Antibody Fv design against a DUF309 domain-containing protein from Bacillales

The most distinctive residue of this site was a tryptophan on one of the target's helices, with five VL side chains of the starting antibody gathered around it. The target was a DUF309 domain-containing protein from Bacillales.

Target sequence: MQERYPEQYLQFLKKFNQREFYDCHDLLEDIWMEQKTNKFLQGLLQMAVGLYHLECGNIKGARWMFTNAHKYLRAYSPQYWDLSVDEVLSYLEKCLQALPSSEKIPYDEVEKLDFPYQTFQLITEGNTDEGQ

Starting Fv: VH: QVQLVQSGAEVKKPGSSVKVSCKASGGSISEDSIHWVRQAPGQGLEWMGGIDVFLNVTDYNQRFKGRVTITADESTSTAYMELSSLRSEDTAVYYCARESPDPDKPGVLDYWGQGTLVTVSS VL: DIVMTQTPLSLSVTPGQPASISCRSSQSVMDIFGDTYLHWYLQKPGQSPQLLIYFVSNRFSGVPDRFSGSGSGTDFTLKISRVEAEDVGVYYCMQSYMFTRTFGQGTKLEIK

Here is the predicted structure of the unmutated complex.
């Protein structure tokens, strides 16, 4: 039903759900060259880049990216391009709460974090109701 | 259309604390970030810190190192900055400023309060 | 911290003449998306600061088109094509890259 969003958006979601955040960054450079004014895509990119920063132990960078992603994506609540933006915003809040207080941590300490990871699926038009 | 209105001038003794308020009128701060910037007499602007009100996430200029606390009360549309262990060099005008909620202007301080003079004297 | 250095610190201009203010950052203030977090403010006498230019070159709403910003890398410039009496005040550049904000020292503009 929603056929107006670019194929790269679907590829981004696939890579994100596979936790391939570096690949999300590479994929988004291609989209960004063509869609620089799209702040929804920029918000999703910043979420993935934030998770990549976390995997590198850069906590300050992750916190900055998650905060900016949340600021950008608020404008697209509750739903945009068949994605529940409210789910993404809730996830970003969990990410911010789960970050360590330090600015950096070693790689081997990153692997010990019980960090919340989540996937996102597109909403189908027939399945938007809760409790139905 | 949103205006930031700050609390009035204060005279304080060294070693005490001050809490300056910043109230949004004509709107809510619940989706805003509020920042605090001070200006000593005849000097430039110095960022002190800020709060994302919705997320309740704060960040501070390390130069104040634990002396500044920034909070917000969404129900009253008011942000607060508390500076403790006051020194004479803390004599300044303290401004609050809104970081634009516009996704095209992240990190930009678009509207400022009128300023609050805090004088620290023995 | 990223240090912002303005030149000149003071400028005296005949009305109708151009003015130019430079700002240099101690390191890049550009993110991976190419956004450069460099902004310009004016503080008129007895007033709070007001936004003029954001992200190097974008005029804020209500700012006259005689104000323009430019720059790349670490070097940035604010230009006023024809200075008017109401332009008197102190001009600050400010960076907002990452959480920390830092201002330049300010450039005081006066009318001769």
């Amino acid at each position: 039903m929603q056929e107006r969003y670019p194929e790269q958006y679907l590829q981004f979601l696939k890579k994100f759900n596979q936790r391939e955040f570096y690949d999300c960054h590479d994929l988004l450079e291609d989209i960004w060259m063509e869609q620089k004014t799209n702040k929804f895509l920029q918000g999703l990119l910043q979420m993935a880049v934030g998770l990549y920063h976390l995997e590198c132990g850069n906590i300050k960078g992750a916190r900055w990216m998650f905060t900016n992603a949340h600021k950008y994506l608020r404008a697209y609540s509750p739903q945009y391009w068949d994605l529940s933006v409210d789910e993404v915003l809730s996830y970003l809040e969990k990410c911010l709460q789960a970050l360590p207080s330090s600015e950096k941590i070693p790689y081997d300490e990153v692997e010990k974090l019980d960090f919340p990871y989540q996937t996102f699926q597109l909403i189908t038009e027939g399945n938007t109701d809760e409790g139905q | 259309q949103v205006q930031l209105v700050q609390s009035g001038a204060e005279v304080k003794k060294p070693g005490s604390s001050v809490k300056v308020s910043c109230k949004a009128s004509g709107g809510s701060i619940s989706e805003d970030s509020i920042h605090w910037v001070r200006q000593a007499p005849g000097q430039g602007l110095e960022w002190m810190g800020g709060i994302d009100v919705f997320l309740n996430v704060t960040d501070y200029n390390q130069r104040f190192k634990g002396r500044v606390t920034i909070t917000a009360d969404e129900s009253t549309s008011t942000a607060y900055m508390e500076l403790s262990s006051l020194r004479s060099e803390d004599t300044a005008v303290y401004y609050c400023a809104r970081e634009s909620p516009d996704p095209d202007k992240p990190g930009v301080l678009d509207y400022w309060g009128q300023g609050t003079l805090v004088t620290v004297s023995s | 911290d990223i240090v912002m250095t303005q030149t000149p610190l003071s400028l005296s201009v005949t009305p109708g003449q151009p003015a130019s203010i430079s700002c240099r950052s101690s390191q890049s203030v550009m993110d991976i998306f190419g956004d450069t977090y460099l902004h310009w403010y004016l503080q008129k006498p007895g007033q709070s600061p007001q936004l003029l230019i954001y992200f190097v070159s974008n005029r804020f709403s209500g700012v006259p088109d005689r104000f323009s910003g430019s720059g790349s890398g670490t070097d940035f410039t604010l230009k006023i094509s024809r200075v008017e009496a109401e332009d008197v005040g102190v001009y600050y550049c400010m960076q907002s890259y990452m959480f920390t904000r830092t201002f330049g020292q300010g450039t005081k503009l006066e009318i001769k």

Numbering runs sequentially along each chain, not by an antibody scheme. Binder residues are marked VH or VL, and unmarked ones belong to the target. Structures and outcomes were computed, not measured, with each effect reflecting how a prediction model rated the interface.

That tryptophan, W64, lay against VL D31, VL Y37, VL Y97, VL M98 and VL F99. Nearby, VL F33 sat among W32, Q42, L45 and Q46. VH covered a more basic stretch, with salt bridges from VH D52 to R74 and from VH E99 to K71. Each step was built on and compared with the parent sequence, meaning the best design up to that point.

1. VL M98D, in CDR-L3, was predicted to bind far more weakly and was dropped. The methionine had rested against K60 and W64, whereas the variant could not be placed reliably on the target. Aspartate might seem a natural partner for K60, but a short, charged side chain is probably a poor substitute for a flexible, nonpolar one beside an indole ring.

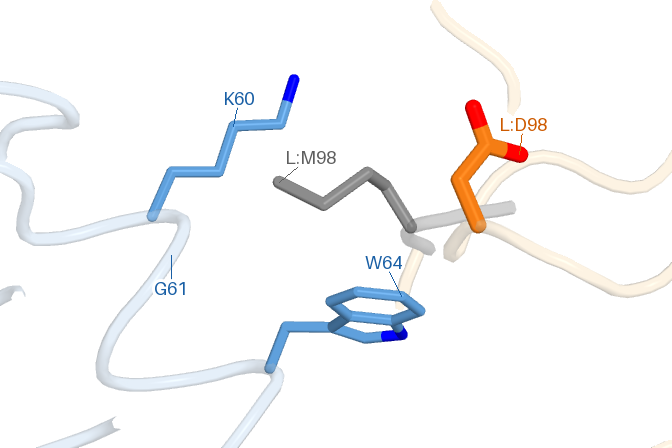
VL M98D beside K60, G61 and W64, with the old side chain in gray, the new one in orange and target residues in blue. The close-ups each come from a single predicted structure, whose polar contacts are dashed; a bond that most other predictions lack is treated as absent in the text.

2. VH T58P + VL D35I scored level with the parent sequence and was not kept. In CDR-H2, VH T58 had only grazed R63, and proline made no lasting contact. In CDR-L1, VL residue 35 stayed at the fringe of K39, Q42 and Y72 with either side chain. Neither position had much contact to lose in this model.

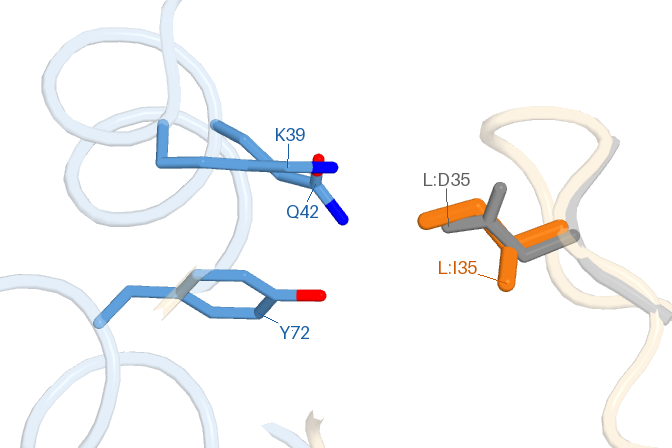
VL D35I with target residues K39, Q42 and Y72.

3. VH F54Y, in CDR-H2, was expected to enhance affinity, and the variant became the parent sequence. Phenylalanine had leaned on H70, and tyrosine kept that contact while also reaching R74. The hydroxyl extends the ring and gives it a polar tip, which plausibly suited a surface of histidine and arginine.

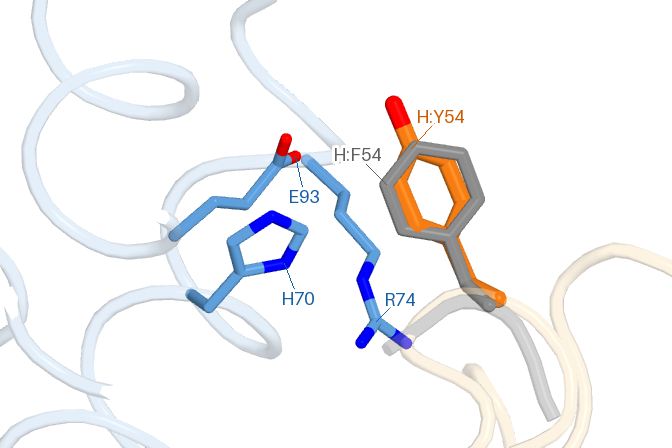
VH F54Y near H70, R74 and E93.

4. VH S100G, in CDR-H3, left predicted affinity essentially unchanged and was set aside. Neither residue engaged the target consistently, and any backbone freedom that glycine added brought no visible benefit.

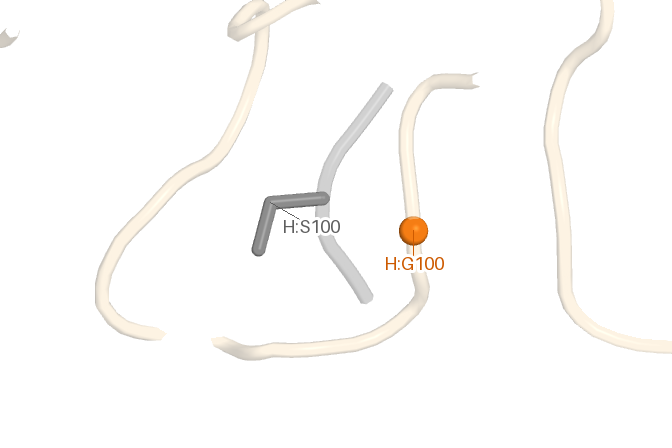
VH S100G, with no target residue near enough to be drawn.

5. With VH P106F, also in CDR-H3, the design scored about the same, so the parent sequence stood. Proline had touched Y72, and the larger phenylalanine lay against both K71 and Y72. Covering more of the target was not enough by itself.

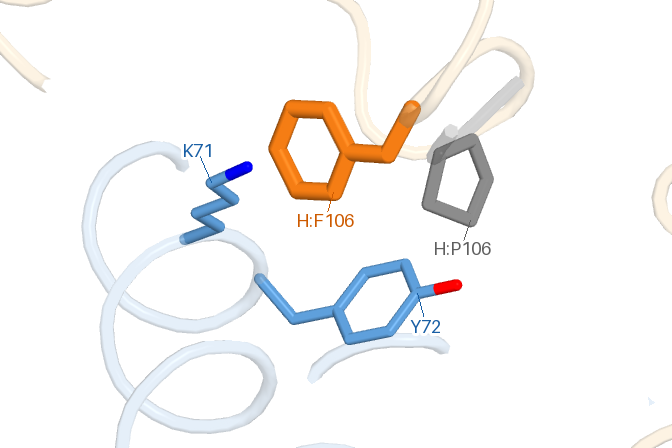
VH P106F next to K71 and Y72.

6. VH P106F + VL D35Q was predicted to bind more tightly, and both changes were carried forward. The phenylalanine again added K71 to the Y72 contact. In the current parent sequence, VL D35 had formed a salt bridge with K39 and a hydrogen bond to Q42, and glutamine gave up both. However, VH D104 now paired with K39, VH P103 reached Y72, and VH L55 traded E93 for T67. Since VH P106F alone had been neutral, the gain needed VL D35Q, perhaps because it freed K39 for CDR-H3. Whether the glutamine would have helped alone was not tested.

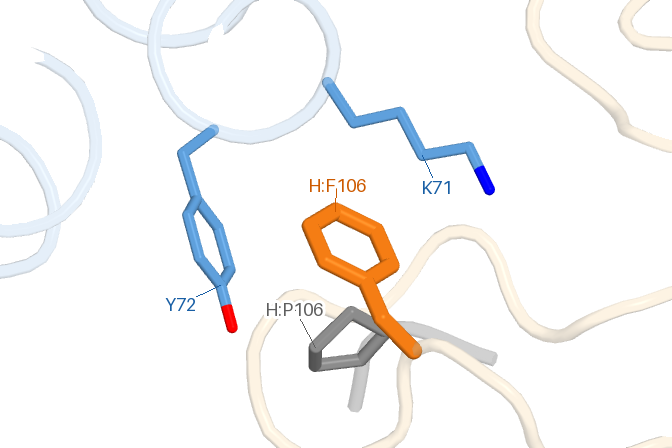
VH P106F in the paired change, shown with K71 and Y72.

7. VH L55Y + VL I32V + VL T100K scored far below the parent sequence and was discarded. VH L55 had fitted against T67, H70 and L96, VL I32 had met L28 and V49, and VL T100 had skimmed K60. The variant gave no trustworthy binding arrangement. Crowding by tyrosine, the shorter reach of valine and repulsion between lysines are all possible causes that this step could not separate.

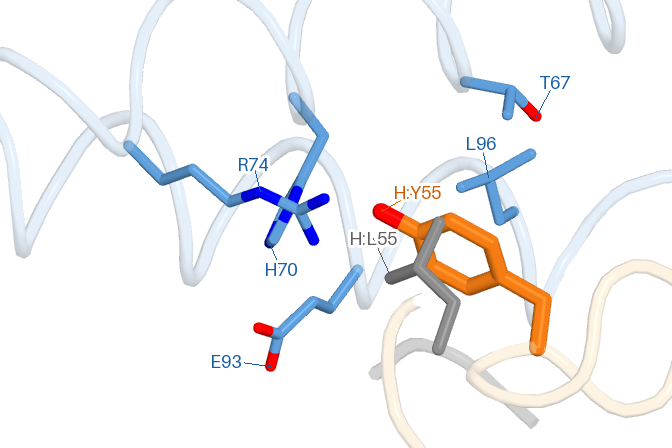
VH L55Y among T67, H70, R74, E93 and L96.

8. VH E31Y + VH D52E + VH Y54K made no real difference to expected affinity and was not adopted. In CDR-H1, VH Y31 lay against R74 and formed a backbone hydrogen bond with it, where glutamate had hardly made contact. The longer VH E52 bridged to both K71 and R74 and touched T67, while VH V57 picked up R63. VH K54, though, lost the tyrosine's hold on H70 and R74, so gains and losses may have cancelled.

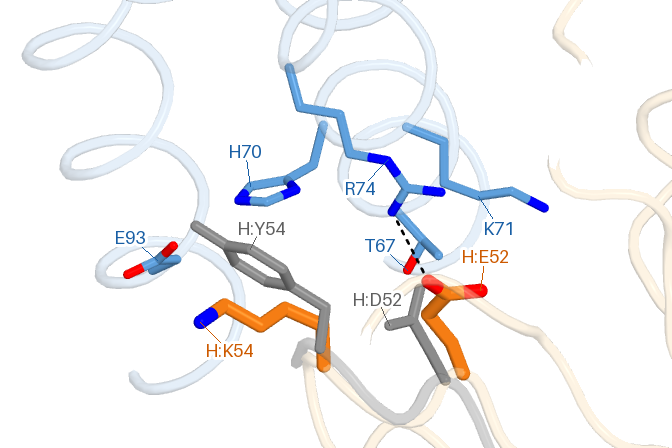
VH D52E + VH Y54K with T67, H70, K71, R74 and E93.

9. VH S33L + VH L55N + VL Y37S was expected to reduce affinity sharply and was rejected. VH S33 had only brushed K71, but VH L55 had covered T67, H70 and L96, and VL Y37 had flanked W64. No dependable complex emerged to show new contacts. Replacing two packing residues with small polar ones is a plausible cause, although added bulk near K71 could also have mattered.

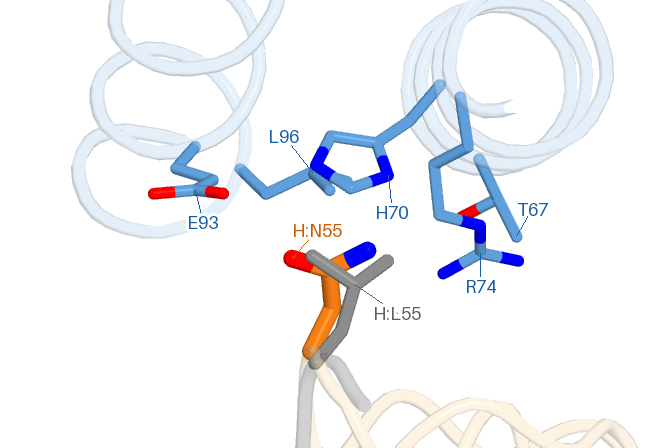
VH L55N alongside T67, H70, R74, E93 and L96.

10. VL F33L + VL Y37I, both in CDR-L1, was predicted to bind more weakly, leaving the parent sequence in place. Leucine retained W32, Q42 and L45 but lost L28, Q46 and a backbone hydrogen bond to W32. Isoleucine no longer reached W64. Elsewhere, the salt bridge from VH D104 to K39 disappeared, and VL R101 came close to the similarly charged K71. New contacts with K71 from VH S33 and VH D52 did not compensate. The aliphatic pair probably lacked the reach and flat faces of the two rings.

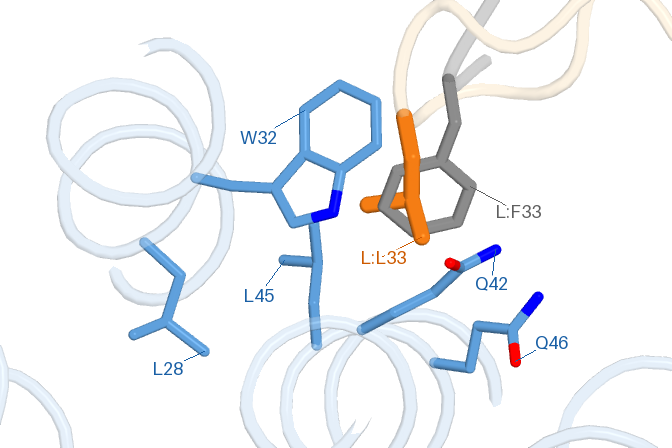
VL F33L with L28, W32, Q42, L45 and Q46.

11. For VH D52Q + VH E99Y + VL F33L, the prediction was much weaker binding, and nothing was kept. These changes removed the acids paired with R74 and K71, along with the ring beside W32. The model could not settle on a bound position. Lost charge pairing is a reasonable explanation for the larger drop than in step 10, but neither acid was removed alone.

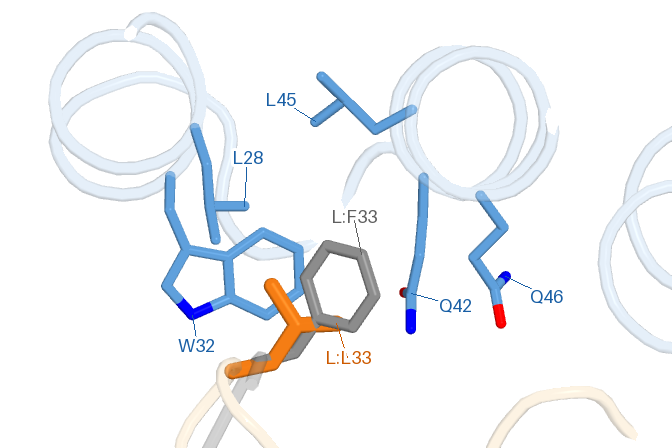
VL F33L near L28, W32, Q42, L45 and Q46, with the variant laid onto the earlier design's pose.

12. VH S30K + VH F106T scored on a par with the parent sequence, which was retained. VH residue 30, in CDR-H1, had no stable contact before or after. Threonine kept Y72 but let go of K71, and VH L55 slipped off T67. As in step 5, a ring at VH position 106 appeared to matter little.

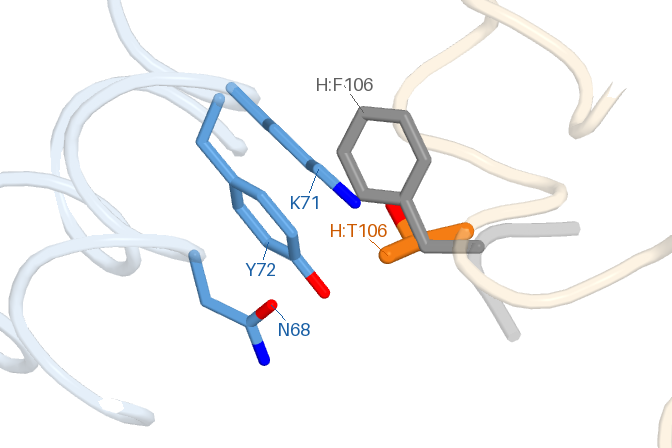
VH F106T beside N68, K71 and Y72.

13. VL I32V + VL F33L + VL Y97D was expected to reduce affinity greatly and went no further. Valine left L28 and V49 for glancing contact with H25 and E29, and leucine again lost L28, Q46 and the hydrogen bond to W32. In CDR-L3, aspartate scarcely reached W64, where tyrosine had packed. VL Y37 also came away from W64, and VH D104 from K39, although VH S33 gained a hydrogen bond to K71 and VH F106 reached N68. Thinning both nonpolar patches under VL at once probably explains the size of the loss.

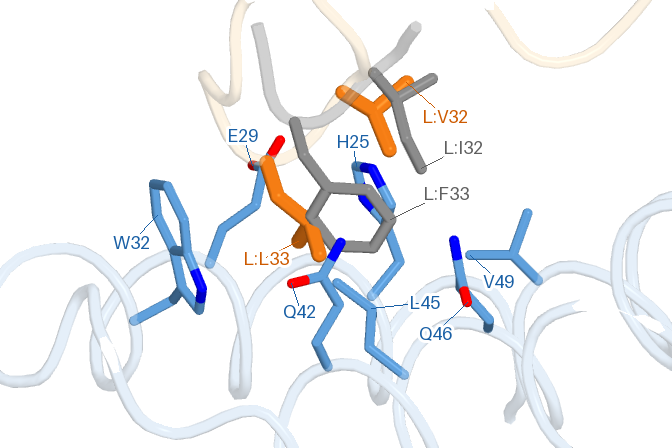
VL F33L + VL I32V with H25, E29, W32, Q42, L45, Q46 and V49.

14. VH D52E + VH Y54K + VL F60A scored above the parent sequence and replaced it. VH E52 kept the R74 salt bridge and added T67, while VH K54 lay along R74 without the tyrosine's H70 contact. VH E31 gained a salt bridge with R74, and VH V57 met R63. Step 8 had shared both CDR-H2 changes but replaced VH E31, so keeping that acid may have made the difference. VL F60A, in CDR-L2, could also have contributed, but neither residue there held a target contact that would explain it.

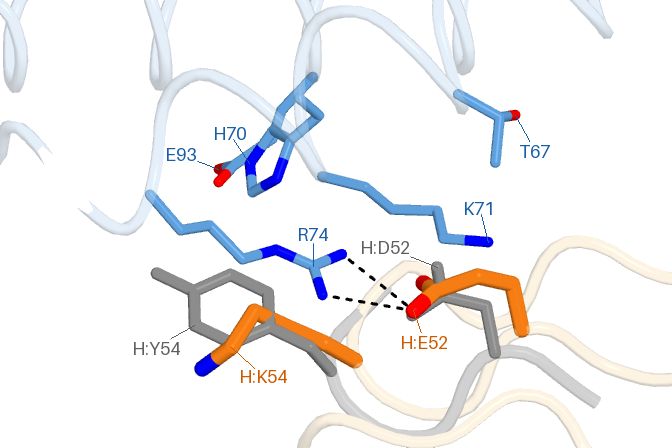
VH D52E + VH Y54K shown against T67, H70, K71, R74 and E93.

The best design overall came from step 14 and differed from the start by VH D52E + VH F54K + VH P106F + VL D35Q + VL F60A. It was predicted to bind far more tightly than the starting Fv, with moderate confidence in the modelled interface.

Final Fv: VH: QVQLVQSGAEVKKPGSSVKVSCKASGGSISEDSIHWVRQAPGQGLEWMGGIEVKLNVTDYNQRFKGRVTITADESTSTAYMELSSLRSEDTAVYYCARESPDPDKFGVLDYWGQGTLVTVSS VL: DIVMTQTPLSLSVTPGQPASISCRSSQSVMDIFGQTYLHWYLQKPGQSPQLLIYFVSNRASGVPDRFSGSGSGTDFTLKISRVEAEDVGVYYCMQSYMFTRTFGQGTKLEIK

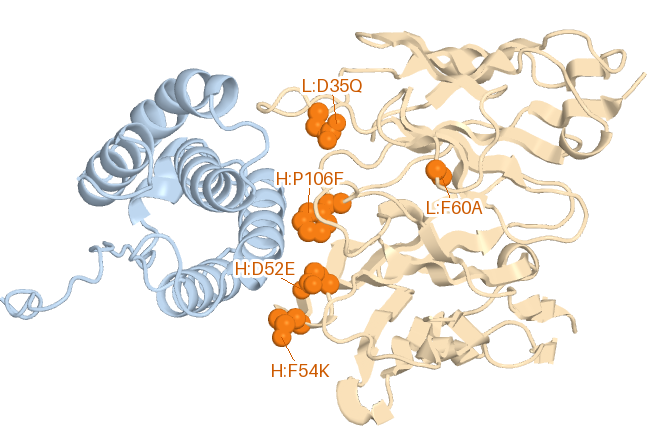
The whole final complex, with the target in pale blue, the binder in pale orange and side chains that differ from the start as orange spheres.

For this target, the predictions favored large aromatic and nonpolar side chains on VL: VL Y37, VL Y97, VL M98 and VL F99 around W64, VL F33 beside W32 and L45, and VL I32 against L28 and V49. On VH they favored acids facing the basic residues, with VH E31 and VH E52 at R74, VH E99 at K71 and VH D104 at K39, plus a leucine at VH 55 across T67, H70 and L96. VH positions 54 and 106 accepted varied side chains, and neutral glutamine was preferred to aspartate at VL 35 when VH F106 was present.

The clearest thing to avoid was aspartate in place of VL M98, next to W64. Combinations that shrank the VL aromatics, replaced VH L55 or removed the acids at VH 52 and VH 99 were also predicted to bind more weakly, though the share of each change remained unresolved.